Minibinder design against an arsenate reductase family protein from Algibacter

The most distinctive feature of this site was a loop phenylalanine on the target, an aromatic ring that four side chains of the starting binder touched at once. Around it lay a mixed surface: two lysines on a helix to one side, several aspartates on the other, and a few greasy residues between them. The target was an arsenate reductase family protein from an unclassified Algibacter, and the binder was a 69-residue minibinder that met it with two helices.

Target sequence: MPELASSEREIILYYNPDKPSSSKTLGYAKGQGYILRDINIVTNIFTGTQLEELASKLNVTIEGLVNKEHKDFDEGLHDSCFSANDWIKVLQKNSKLLKEPIAIRGHQAMFIKTPSDLSRL
Starting binder sequence: SEEEPEPTPQDEEDGERLRRKFMAFMAALRRRRAEGATGAQAAENARADRREMESFRRILRPFLPRSLQ

Modelled complex:
């Protein structure tokens, strides 16, 4: 089968092993017995299509997937400095900038603030 | 121990294009922030500008050559 055999039961979890909160979410998910596909964002190579699908499922722009360190930067600079394609290139070359963790089950996706958020999928 | 890959010629071209966009944006932002700003407000704007510059440098770092010394 080329597609996920049980996508409605499988959680895809994007995480950063270098961030304690992200690692906690992964450990929580494993401890709860979720069926997981864990994706390490530091080593993952994203395609533009994958990033577009992520943004669509999360209902954000490509820029909305990018973890920027400062609030002033996030409040936007409302005339976009970079286009969607520019942000795709940024994330393809600098994948650790992806906001994390992200959990996906079937057609639903969400950013995870605390590990228990996984129960909302 | 970790070997960071060198940017490709395409990466460097992309990085320079992105840098030009960012610098143009920052120039416009600095001009807008300077309108009517005096004293303490000007100092706060300068700190915000530095934080934004640092953030963009981090975002663009993998695109630019490592010919820094």
């Amino acid at each position: 089968m080329p597609e996920l055999a049980s996508s409605e039961r499988e959680i895809i979890l994007y995480y950063n092993p270098d961030k304690p909160s992200s690692s906690k979410t992964l450990g929580y998910a494993k401890g709860q017995g979720y069926i997981l596909r864990d994706i390490n964002i530091v080593t993952n190579i994203f395609t533009g299509t994958q990033l577009e699908e992520l943004a669509s499922k999360l209902n954000v722009t490509i820029e909305g997937l990018v973890n920027k360190e400062h609030k002033d930067f996030d409040e936007g600079l409302h005339d976009s400095c970079f286009s969607a394609n520019d942000w795709i290139k940024v994330l393809q070359k600098n994948s650790k900038l992806l906001k994390e963790p992200i959990a996906i089950r079937g057609h639903q996706a969400m950013f995870i603030k605390t590990p228990s958020d996984l129960s909302r999928l | 121990s970790e070997e960071e890959p060198e940017p490709t010629p395409q990466d460097e071209e992309d990085g320079e294009r992105l840098r030009r966009k960012f610098m143009a944006f920052m120039a416009a932002l600095r001009r807008r922030r300077a309108e009517g700003a005096t004293g303490a407000q000007a100092a706060e704007n300068a700190r915000a500008d530095r934080r934004e510059m640092e953030s963009f440098r981090r975002i663009l770092r993998p695109f630019l050559p490592r010919s820094l010394q």

The phenylalanine was the target's Phe82. In the starting design, the binder's Leu18, Lys21, Phe22 and Phe56 all rested against it. On helix 1, Asp11 and Asp14 formed salt bridges with the target's Lys93 and Lys89, and Lys21 formed one with its Asp86. On helix 2, Arg51 paired with the target's Asp72, Ile59 sat among Phe73, Val90 and Leu97, and Phe63 lay against the two lysines. Glu52 was the oddity, an acid close to the target's Asp72.

Structures and outcomes here were both computed: a structure prediction model's view of the interface, not an assay, decided how each candidate fared. Each candidate was compared with the reference, meaning the best design so far.

The first candidate carried methionine in place of Leu18, serine in place of Phe25, serine in place of Leu29 and tryptophan in place of Glu52. Leu18 had touched the target's Phe82 and Asp86, Phe25 its Cys81, and Leu29 nothing steady; Glu52 was the acid near Asp72. As a variant of the reference, this candidate was predicted to be about equally effective, and the reference stayed. Met18 kept both of its contacts. Ser25 still touched Cys81 and its side chain hydrogen-bonded to the backbone of Asp79, while Trp52 lay on Gly76. These gains perhaps only offset the loss of the larger Phe25 side chain.

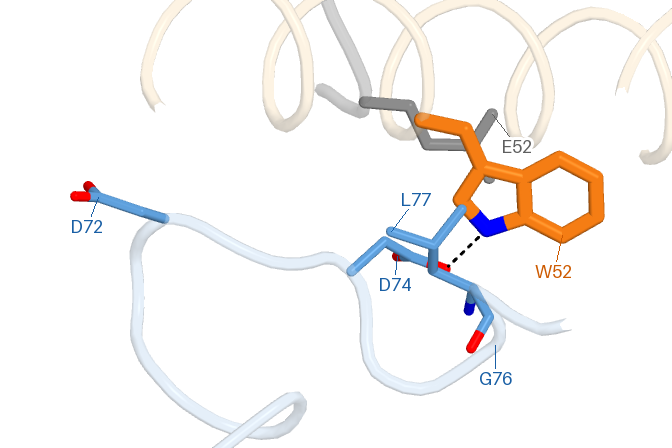
Close-up of tryptophan in place of Glu52 near the target's Asp72, Asp74, Gly76 and Leu77, with the old side chain gray, the new one orange and target residues blue. These views use one predicted model apiece and draw its polar contacts as dashes; the text goes by what most predictions agree on, which may be fewer bonds.

The next candidate combined histidine in place of Arg17, glutamine in place of Ser55, methionine in place of Arg58 and isoleucine in place of Pro62. Arg17, Ser55 and Arg58 had made only marginal contact with the target's Asp86, His70 and Asn94, while Pro62 sat against Lys93. Predicted affinity for the target was greatly reduced, so the reference was kept. The model no longer placed the binder with confidence, which left no new contacts to read. The modest old contacts did not explain so large a drop.

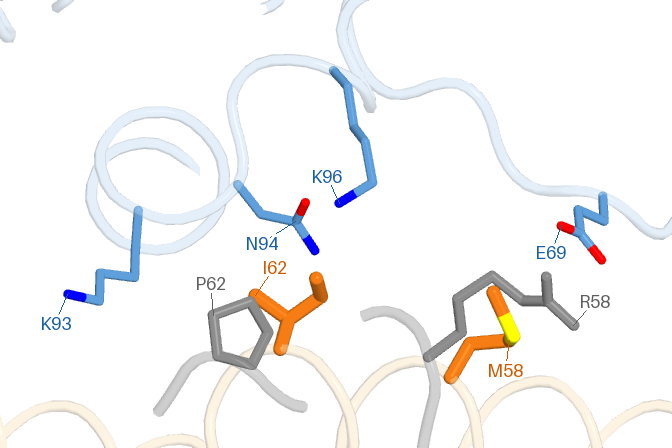
Close-up of isoleucine in place of Pro62 and methionine in place of Arg58, laid onto the earlier design's pose, near the target's Glu69, Lys93, Asn94 and Lys96.

Another candidate had tyrosine in place of Phe25, leucine in place of Phe56, asparagine in place of Arg58 and proline in place of Phe63. The old residues had touched, in order, the target's Cys81, its Phe82, its Asn94 (only lightly) and its Lys89 and Lys93. The candidate's affinity was estimated to be far lower than that of the reference, which did not change. Its placement on the target was too uncertain to interpret. Losing the aromatic rings at 56 and 63 together may have cost it much of its contact surface.

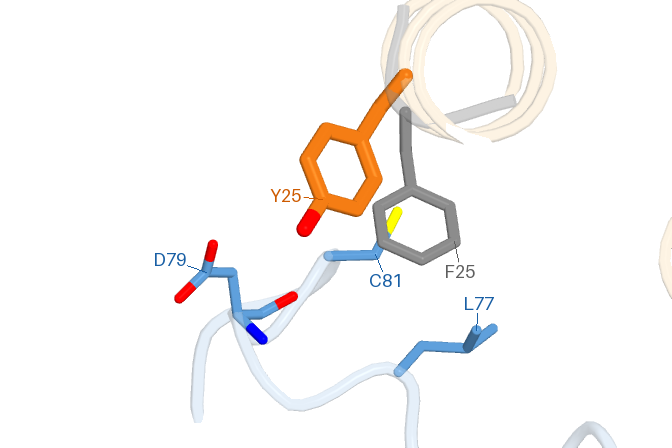
Close-up of tyrosine in place of Phe25, laid onto the earlier design's pose, near the target's Leu77, Asp79 and Cys81.

Next came threonine in place of Asp11, glutamate in place of Lys21, aspartate in place of Leu29 and tyrosine in place of Phe63. Asp11 had been paired with the target's Lys93, and Lys21 with its Asp86 while also covering Phe82. Leu29 had no steady contact, and Phe63 lay on Lys89 and Lys93. The combination was predicted to be strongly unfavorable for binding, and the reference stood. No trustworthy interface was modelled. A likely contributor was charge, since one salt bridge lost its acid and Glu21 would have faced the acidic Asp86.

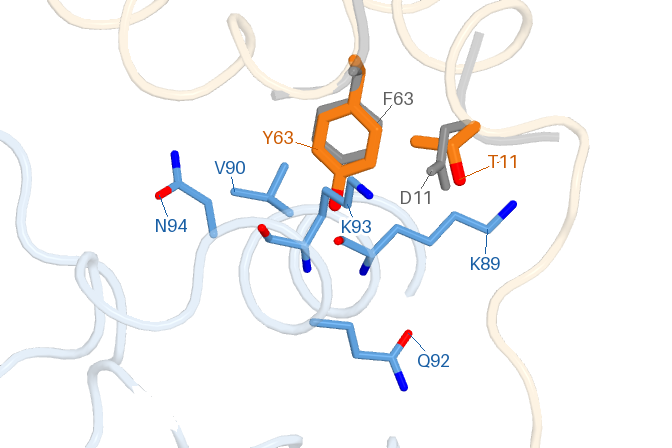
Close-up of tyrosine in place of Phe63 and threonine in place of Asp11, laid onto the earlier design's pose, near the target's Lys89, Val90, Gln92, Lys93 and Asn94.

The following candidate brought valine in place of Leu18, histidine in place of Lys21, isoleucine in place of Phe25 and isoleucine in place of Leu60. The first three old residues had covered the target's Phe82, Asp86 and Cys81, with Lys21 salt-bridged to Asp86; Leu60 had no steady contact. The predicted call was much weaker binding than the reference, which was retained. The model gave no dependable arrangement of the two chains. Histidine, mostly uncharged at neutral pH, would probably have been a poorer partner for Asp86 than lysine.

A further candidate used lysine in place of Arg17, valine in place of Lys21, aspartate in place of Arg51 and tyrosine in place of Phe63. Arg17 had brushed the target's Asp86, Lys21 and Arg51 had formed salt bridges with Asp86 and Asp72, and Phe63 had covered the two lysines. Introduced into the reference, these mutations were predicted to produce a large loss in binding, so they were dropped. The binder's position became unreliable in the model. Asp51 would have put a negative charge near Asp72, which may have been part of the problem.

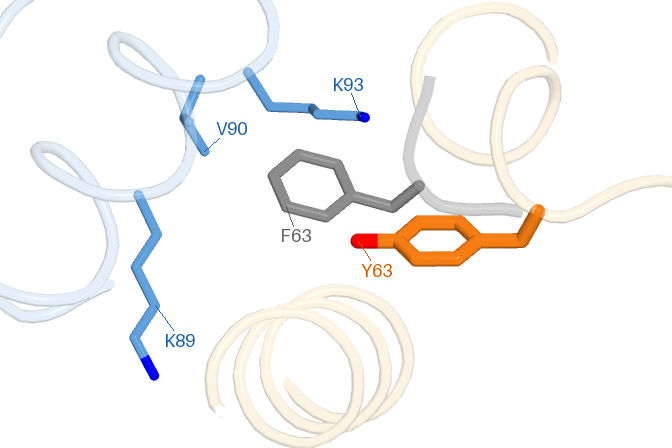
Close-up of tyrosine in place of Phe63, laid onto the earlier design's pose, near the target's Lys89, Val90 and Lys93.

Then came leucine in place of Asp14, lysine in place of Leu18, isoleucine in place of Lys21 and methionine in place of Arg51. Three of the old residues had made salt bridges, Asp14 with the target's Lys89, Lys21 with Asp86 and Arg51 with Asp72; Leu18 had rested on Phe82 and Asp86. As a variant of the reference, the candidate was predicted to be a far weaker binder, and the reference was unchanged. No pose could be trusted. The loss of three charged partners at once was a plausible cause.

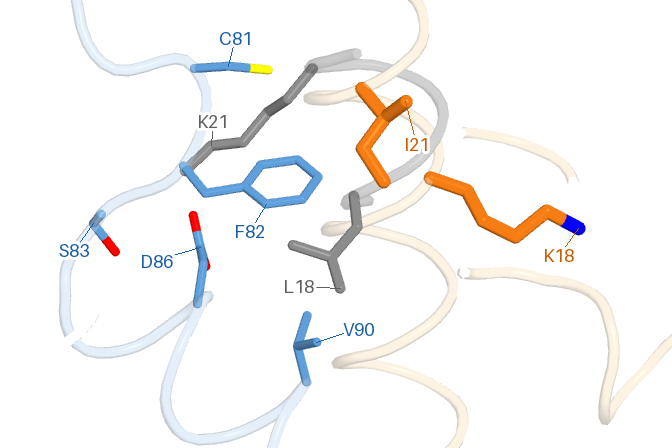
Close-up of isoleucine in place of Lys21 and lysine in place of Leu18, laid onto the earlier design's pose, near the target's Cys81, Phe82, Ser83, Asp86 and Val90.

Another set placed isoleucine in place of Leu18, valine in place of Leu29, histidine in place of Arg51 and isoleucine in place of Pro62. Leu18 had touched the target's Phe82 and Asp86, Arg51 had been salt-bridged to Asp72, and Pro62 had sat on Lys93; Leu29 had no steady contact. Predicted affinity for the target fell sharply, and the reference remained in place. The modelled complex was too uncertain to yield contacts. Weaker charge pairing with Asp72 may have contributed, though the other three mutations could not be excluded.

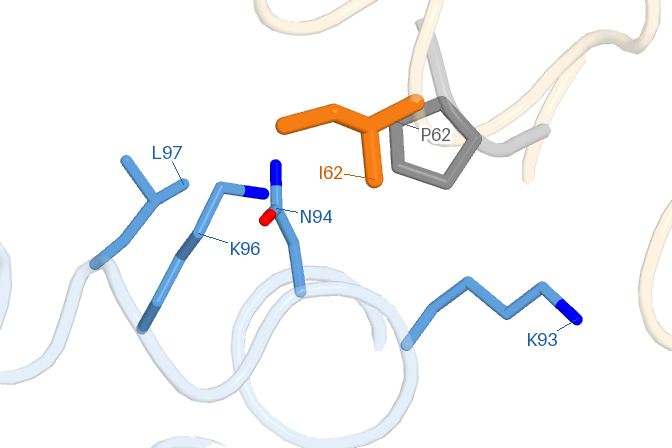
Close-up of isoleucine in place of Pro62, laid onto the earlier design's pose, near the target's Lys93, Asn94, Lys96 and Leu97.

The next candidate had phenylalanine in place of Leu18, tyrosine in place of Lys21, leucine in place of Arg51 and isoleucine in place of Glu52. Leu18 and Lys21 had both covered the target's Phe82, Lys21 and Arg51 had been paired with Asp86 and Asp72, and Glu52 was the acid near Asp72. Its affinity was estimated to be well below that of the reference, which was kept. The binder could not be placed with assurance. Removing both positive partners of the target's aspartates may have outweighed the removal of the ill-placed acid.

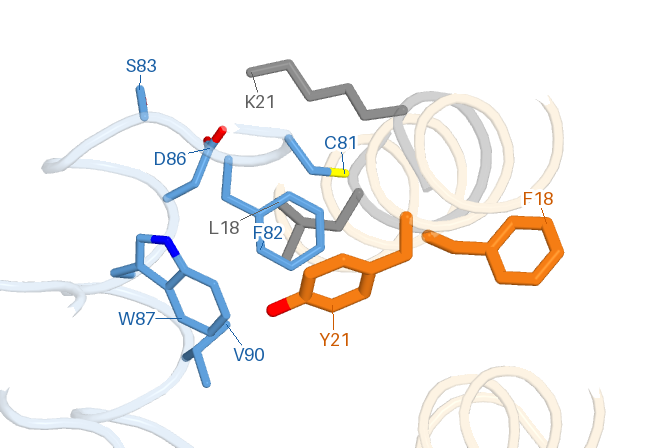
Close-up of phenylalanine in place of Leu18 and tyrosine in place of Lys21, laid onto the earlier design's pose, near the target's Cys81, Phe82, Ser83, Asp86, Trp87 and Val90.

Leucine in place of Arg17, phenylalanine in place of Leu18, tryptophan in place of Phe56 and methionine in place of Leu60 made up the next candidate. Arg17 had skimmed the target's Asp86, Leu18 and Phe56 had both rested on Phe82, and Leu60 had lacked steady contact. Together the mutations were predicted to be strongly unfavorable for binding, and the reference did not move. Again the model offered no firm interface. Larger rings at 18 and 56 may have crowded the space around Phe82.

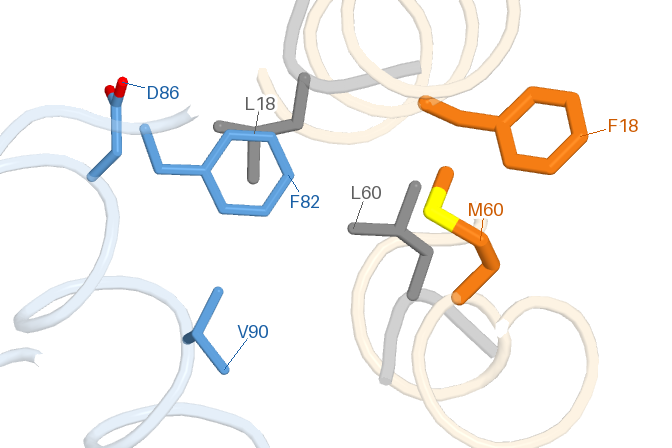
Close-up of phenylalanine in place of Leu18 and methionine in place of Leu60, laid onto the earlier design's pose, near the target's Phe82, Asp86 and Val90.

The candidate after that carried glutamate in place of Asp14, arginine in place of Leu18, glutamate in place of Lys21 and tyrosine in place of Phe22. Asp14 had been paired with the target's Lys89 and Lys21 with Asp86, while Leu18 and Phe22 had lain on Phe82. The predicted call was binding much weakened relative to the reference, which was carried on. The contacts could not be resolved. Glu14 kept its charge, so the reversed charge at 21, opposite Asp86, was a likelier source of trouble.

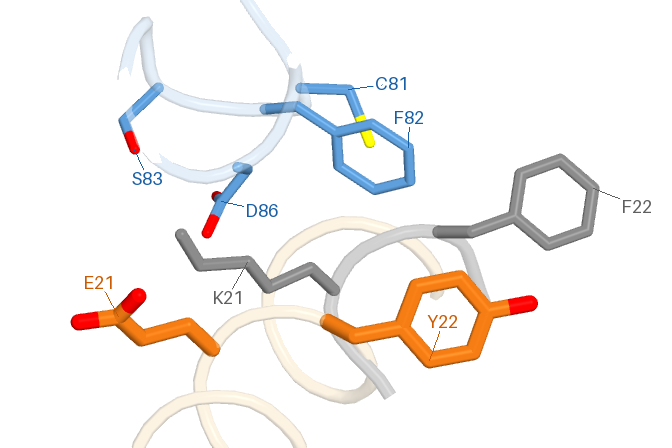
Close-up of tyrosine in place of Phe22 and glutamate in place of Lys21, laid onto the earlier design's pose, near the target's Cys81, Phe82, Ser83 and Asp86.

Next, serine in place of Phe25 was combined with leucine in place of Met26, alanine in place of Glu52 and threonine in place of Leu64. Phe25 had touched the target's Cys81 and Glu52 had sat near Asp72; Met26 and Leu64 had no steady contact. Introduced into the reference, the set was predicted to produce a gain in binding, and the candidate became the new reference. Ser25 still touched Cys81, and its side chain hydrogen-bonded to the backbone of Gly76. Ala52 hydrogen-bonded to Asp72 through its own backbone. Relief of the repulsion at 52 may have helped, although Trp52 had removed the same charge without a gain.

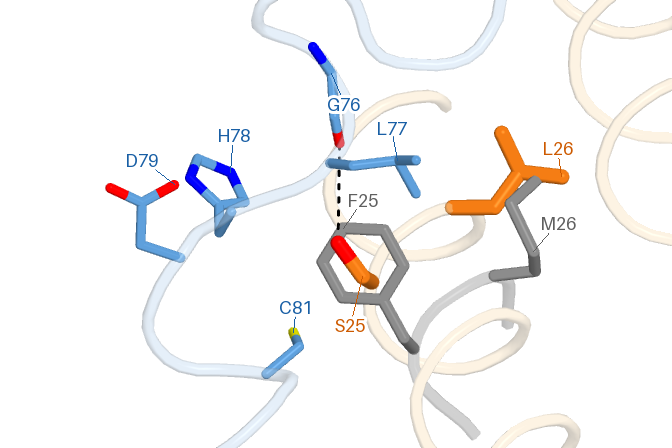
Close-up of serine in place of Phe25 and leucine in place of Met26 near the target's Gly76, Leu77, His78, Asp79 and Cys81.

On this new reference, a candidate had tyrosine in place of Asp14, valine in place of Leu18, glutamine in place of Arg32 and tyrosine in place of Arg51. Asp14 was salt-bridged to the target's Lys89, and Leu18 touched Phe82, Asp86 and Val90. Arg51 now barely met Asp72, and Arg32 met nothing steadily. As a variant of the reference, it was predicted to be a much weaker binder and was set aside. The pose shifted: Tyr14 stayed on Lys89 and hydrogen-bonded to Asp86, Val18 kept only Phe82, Tyr51 lay on His70 and Asp72, and Lys21 left Phe82. The lost charge pair with Lys89 and the smaller side chain at 18 probably contributed.

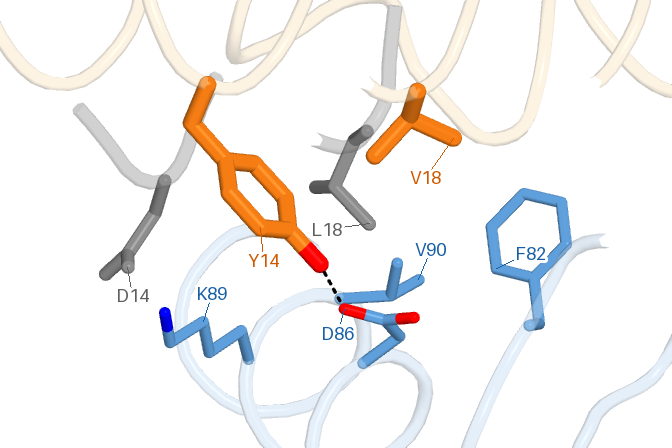
Close-up of valine in place of Leu18 and tyrosine in place of Asp14 near the target's Phe82, Asp86, Lys89 and Val90.

Another candidate put tryptophan in place of Phe22, alanine in place of Ser55, asparagine in place of Phe56 and histidine in place of Arg58. Phe22 touched the target's Leu77 and Phe82, Ser55 touched Asp72, Phe56 rested on Phe82, and Arg58 was salt-bridged to Asp72. Predicted affinity for the target was greatly reduced, and the reference held. Trp22 kept both of its contacts, but Asn56 left Phe82 for Asp72, where its side chain hydrogen-bonded to the backbone, and His58 only grazed Asn94. Loss of the aromatic contact at 56 and the charge pair at 58 fit the decline.

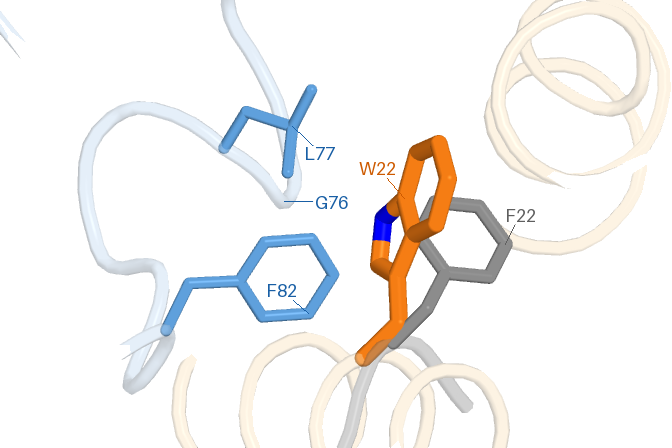
Close-up of tryptophan in place of Phe22 near the target's Gly76, Leu77 and Phe82.

The next one carried tyrosine in place of Asp11, tyrosine in place of Arg33, methionine in place of Ile59 and valine in place of Phe63. Asp11 was salt-bridged to the target's Lys93, Arg33 only skirted Asp74, and Phe63 covered Lys89 and Lys93. Ile59 sat among Phe73, Val90 and Leu97, with a backbone hydrogen bond to Asn94. The candidate's affinity was estimated to be far lower than that of the reference, which stayed as it was. No reliable pose emerged. Loss of the acid facing Lys93 and of the ring at 63 may have weakened the lysine side.

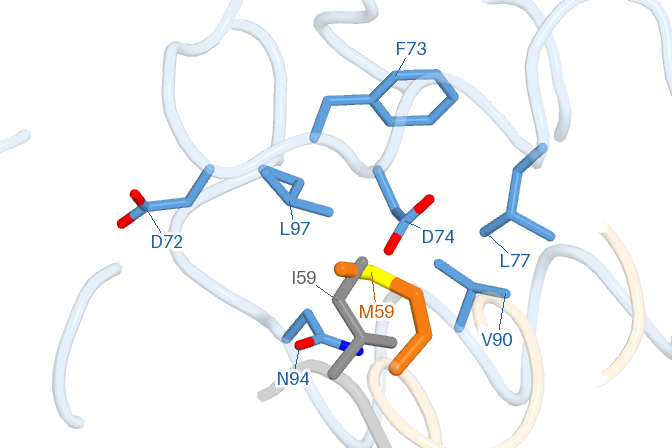
Close-up of methionine in place of Ile59 near the target's Asp72, Phe73, Asp74, Leu77, Val90, Asn94 and Leu97.

Isoleucine in place of Lys21, leucine in place of Ala52, leucine in place of Ile59 and glutamine in place of Pro62 followed. Lys21 touched the target's Cys81, Phe82 and Asp86, with a salt bridge to the last. Ala52 and Ile59 made backbone hydrogen bonds to Asp72 and Asn94, Ile59 also lay on Phe73, Val90 and Leu97, and Pro62 sat on Lys93. The combination was predicted to be unfavorable for binding, by a clear but less drastic margin, and was not adopted. In a shifted pose, Ile21 kept Cys81 and Phe82 but not Asp86, Leu52 met Phe73, Leu59 swapped Val90 for Trp87, and Gln62 touched Lys93 and Asn94. The missing charge pair with Asp86 was a reasonable suspect.

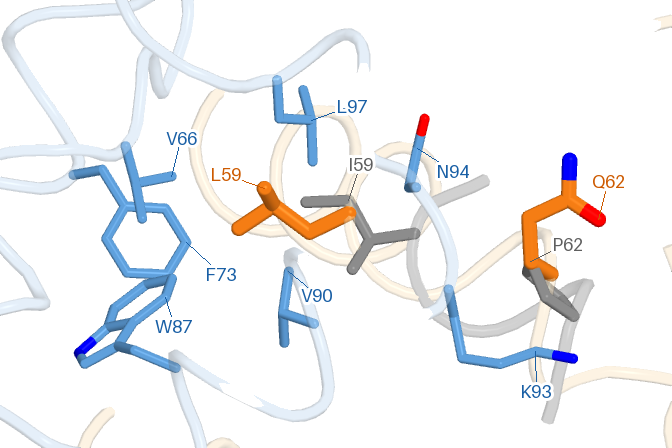
Close-up of leucine in place of Ile59 and glutamine in place of Pro62 near the target's Val66, Phe73, Trp87, Val90, Lys93, Asn94 and Leu97.

A different candidate had methionine in place of Leu18, leucine in place of Phe22, lysine in place of Ser25 and glutamine in place of Phe63. Leu18 touched the target's Phe82, Asp86 and Val90, Phe22 its Leu77 and Phe82, and Phe63 its two lysines. Ser25 touched Cys81, with its side chain hydrogen-bonded to the backbone of Gly76. The predicted call was much weaker binding than the reference, which was retained. The interface could not be modelled with confidence. Lysine is far bulkier than serine and may not have fitted at 25, while two aromatic rings were also lost.

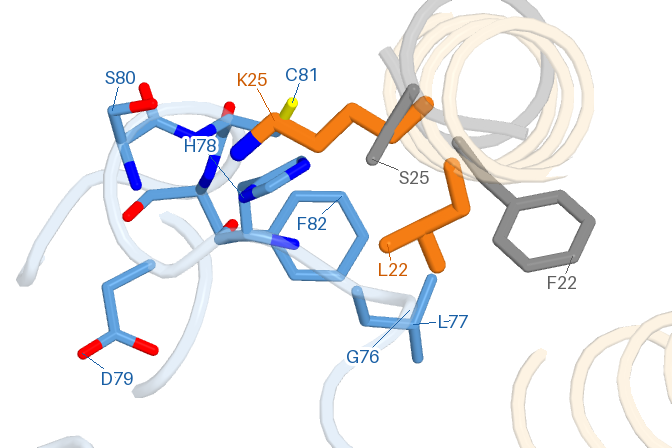
Close-up of lysine in place of Ser25 and leucine in place of Phe22, laid onto the earlier design's pose, near the target's Gly76, Leu77, His78, Asp79, Ser80, Cys81 and Phe82.

Then glutamate in place of Gln10 was joined by methionine in place of Leu18, histidine in place of Ala52 and methionine in place of Leu60. Gln10 and Leu60 had no steady contact, Leu18 touched the target's Phe82, Asp86 and Val90, and Ala52 made a backbone hydrogen bond to Asp72. Introduced into the reference, these mutations were predicted to produce a gain in binding, and the candidate became the reference. Glu10 formed a salt bridge with Lys89, His52 hydrogen-bonded to Asp74 and also touched Gly76, Met18 kept Phe82 and Asp86, and Met60 just reached Val90. The added acid opposite Lys89 was a likely contributor, though not an isolated one.

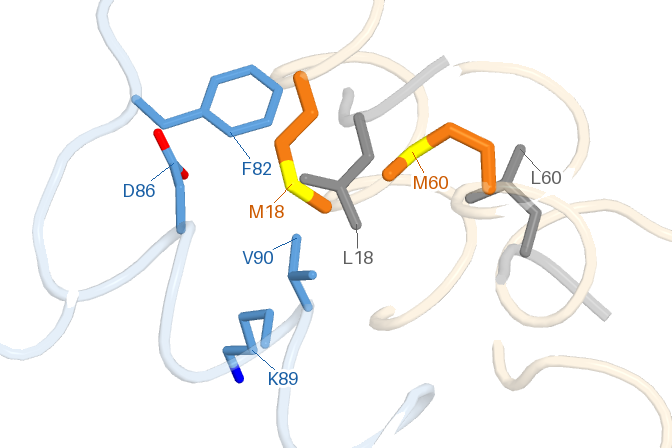
Close-up of methionine in place of Leu18 and methionine in place of Leu60 near the target's Phe82, Asp86, Lys89 and Val90.

On that design, a candidate placed alanine in place of Arg17, glutamate in place of Lys21, proline in place of Phe56 and tyrosine in place of Phe63. Arg17 and Lys21 were both salt-bridged to the target's Asp86, Lys21 also covered Phe82, Phe56 now lay on Leu77, and Phe63 rested on Lys89 and Lys93. As a variant of the reference, it was predicted to be a far weaker binder, and it was rejected. The model lost its confident placement. Asp86 would have lost both positive partners and faced an acid instead, which probably hurt.

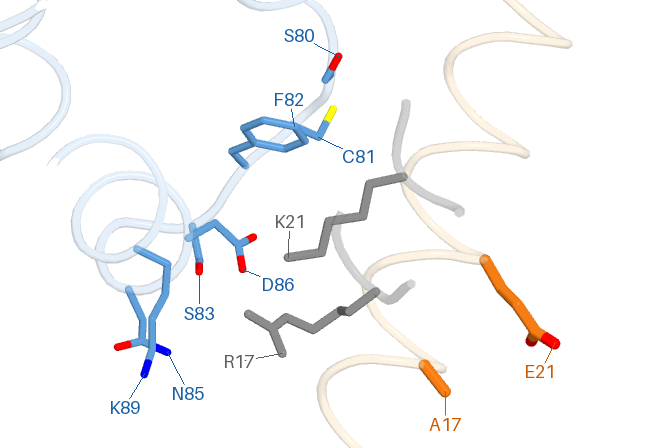
Close-up of glutamate in place of Lys21 and alanine in place of Arg17, laid onto the earlier design's pose, near the target's Ser80, Cys81, Phe82, Ser83, Asn85, Asp86 and Lys89.

The best design overall was therefore the reference carrying Glu10, Met18, Ser25, Leu26, His52, Met60 and Thr64. It was predicted to bind better than the starting design, with a confidently modelled interface.

Final binder sequence: SEEEPEPTPEDEEDGERMRRKFMASLAALRRRRAEGATGAQAAENARADRRHMESFRRIMRPFTPRSLQ

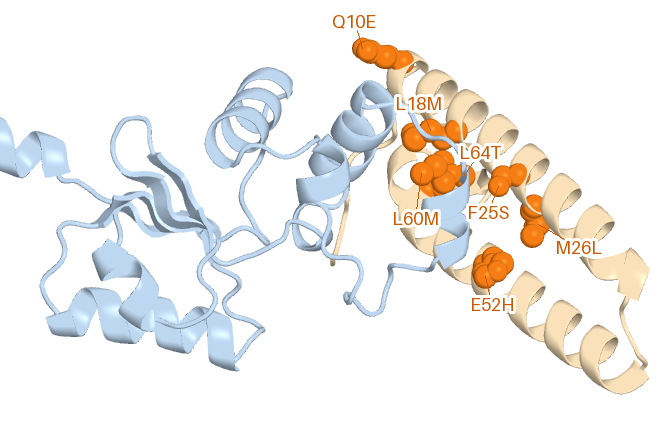
The whole final complex, with the target pale blue, the binder pale orange and the side chains that differ from the start shown as orange spheres.

Taken together, the predictions favored a binder that matched the target's charges on both sides of Phe82. Toward Lys89 and Lys93, they favored acids at 10, 11 and 14. Toward Asp86 they favored lysine at 21, supported by arginine at 17, and toward Asp72 they favored arginine at 58. Arginine at 51 was also worth keeping, though its contact with Asp72 came and went. An acid at 21 or 51 was best avoided.

Between the charges, the site wanted well-fitted hydrophobic side chains. Leucine or methionine served at 18, while valine, isoleucine, phenylalanine, lysine and arginine appeared there only in losing sets. Phenylalanine was the safest choice at 22, 56 and 63, isoleucine at 59 and proline at 62. At 25, small, polar serine was favored, and tyrosine, isoleucine and lysine were not. At 52, alanine and then histidine came with gains, tryptophan was neutral in its set, and leucine and isoleucine appeared in losing ones.

These lessons carry doubt, because every candidate changed four positions at once and no mutation was tested alone. Methionine at 18, for example, appeared in a neutral, a losing and a winning set. In many losing candidates the pose itself was uncertain, so the predictions showed which combinations to avoid more clearly than which single residue was at fault.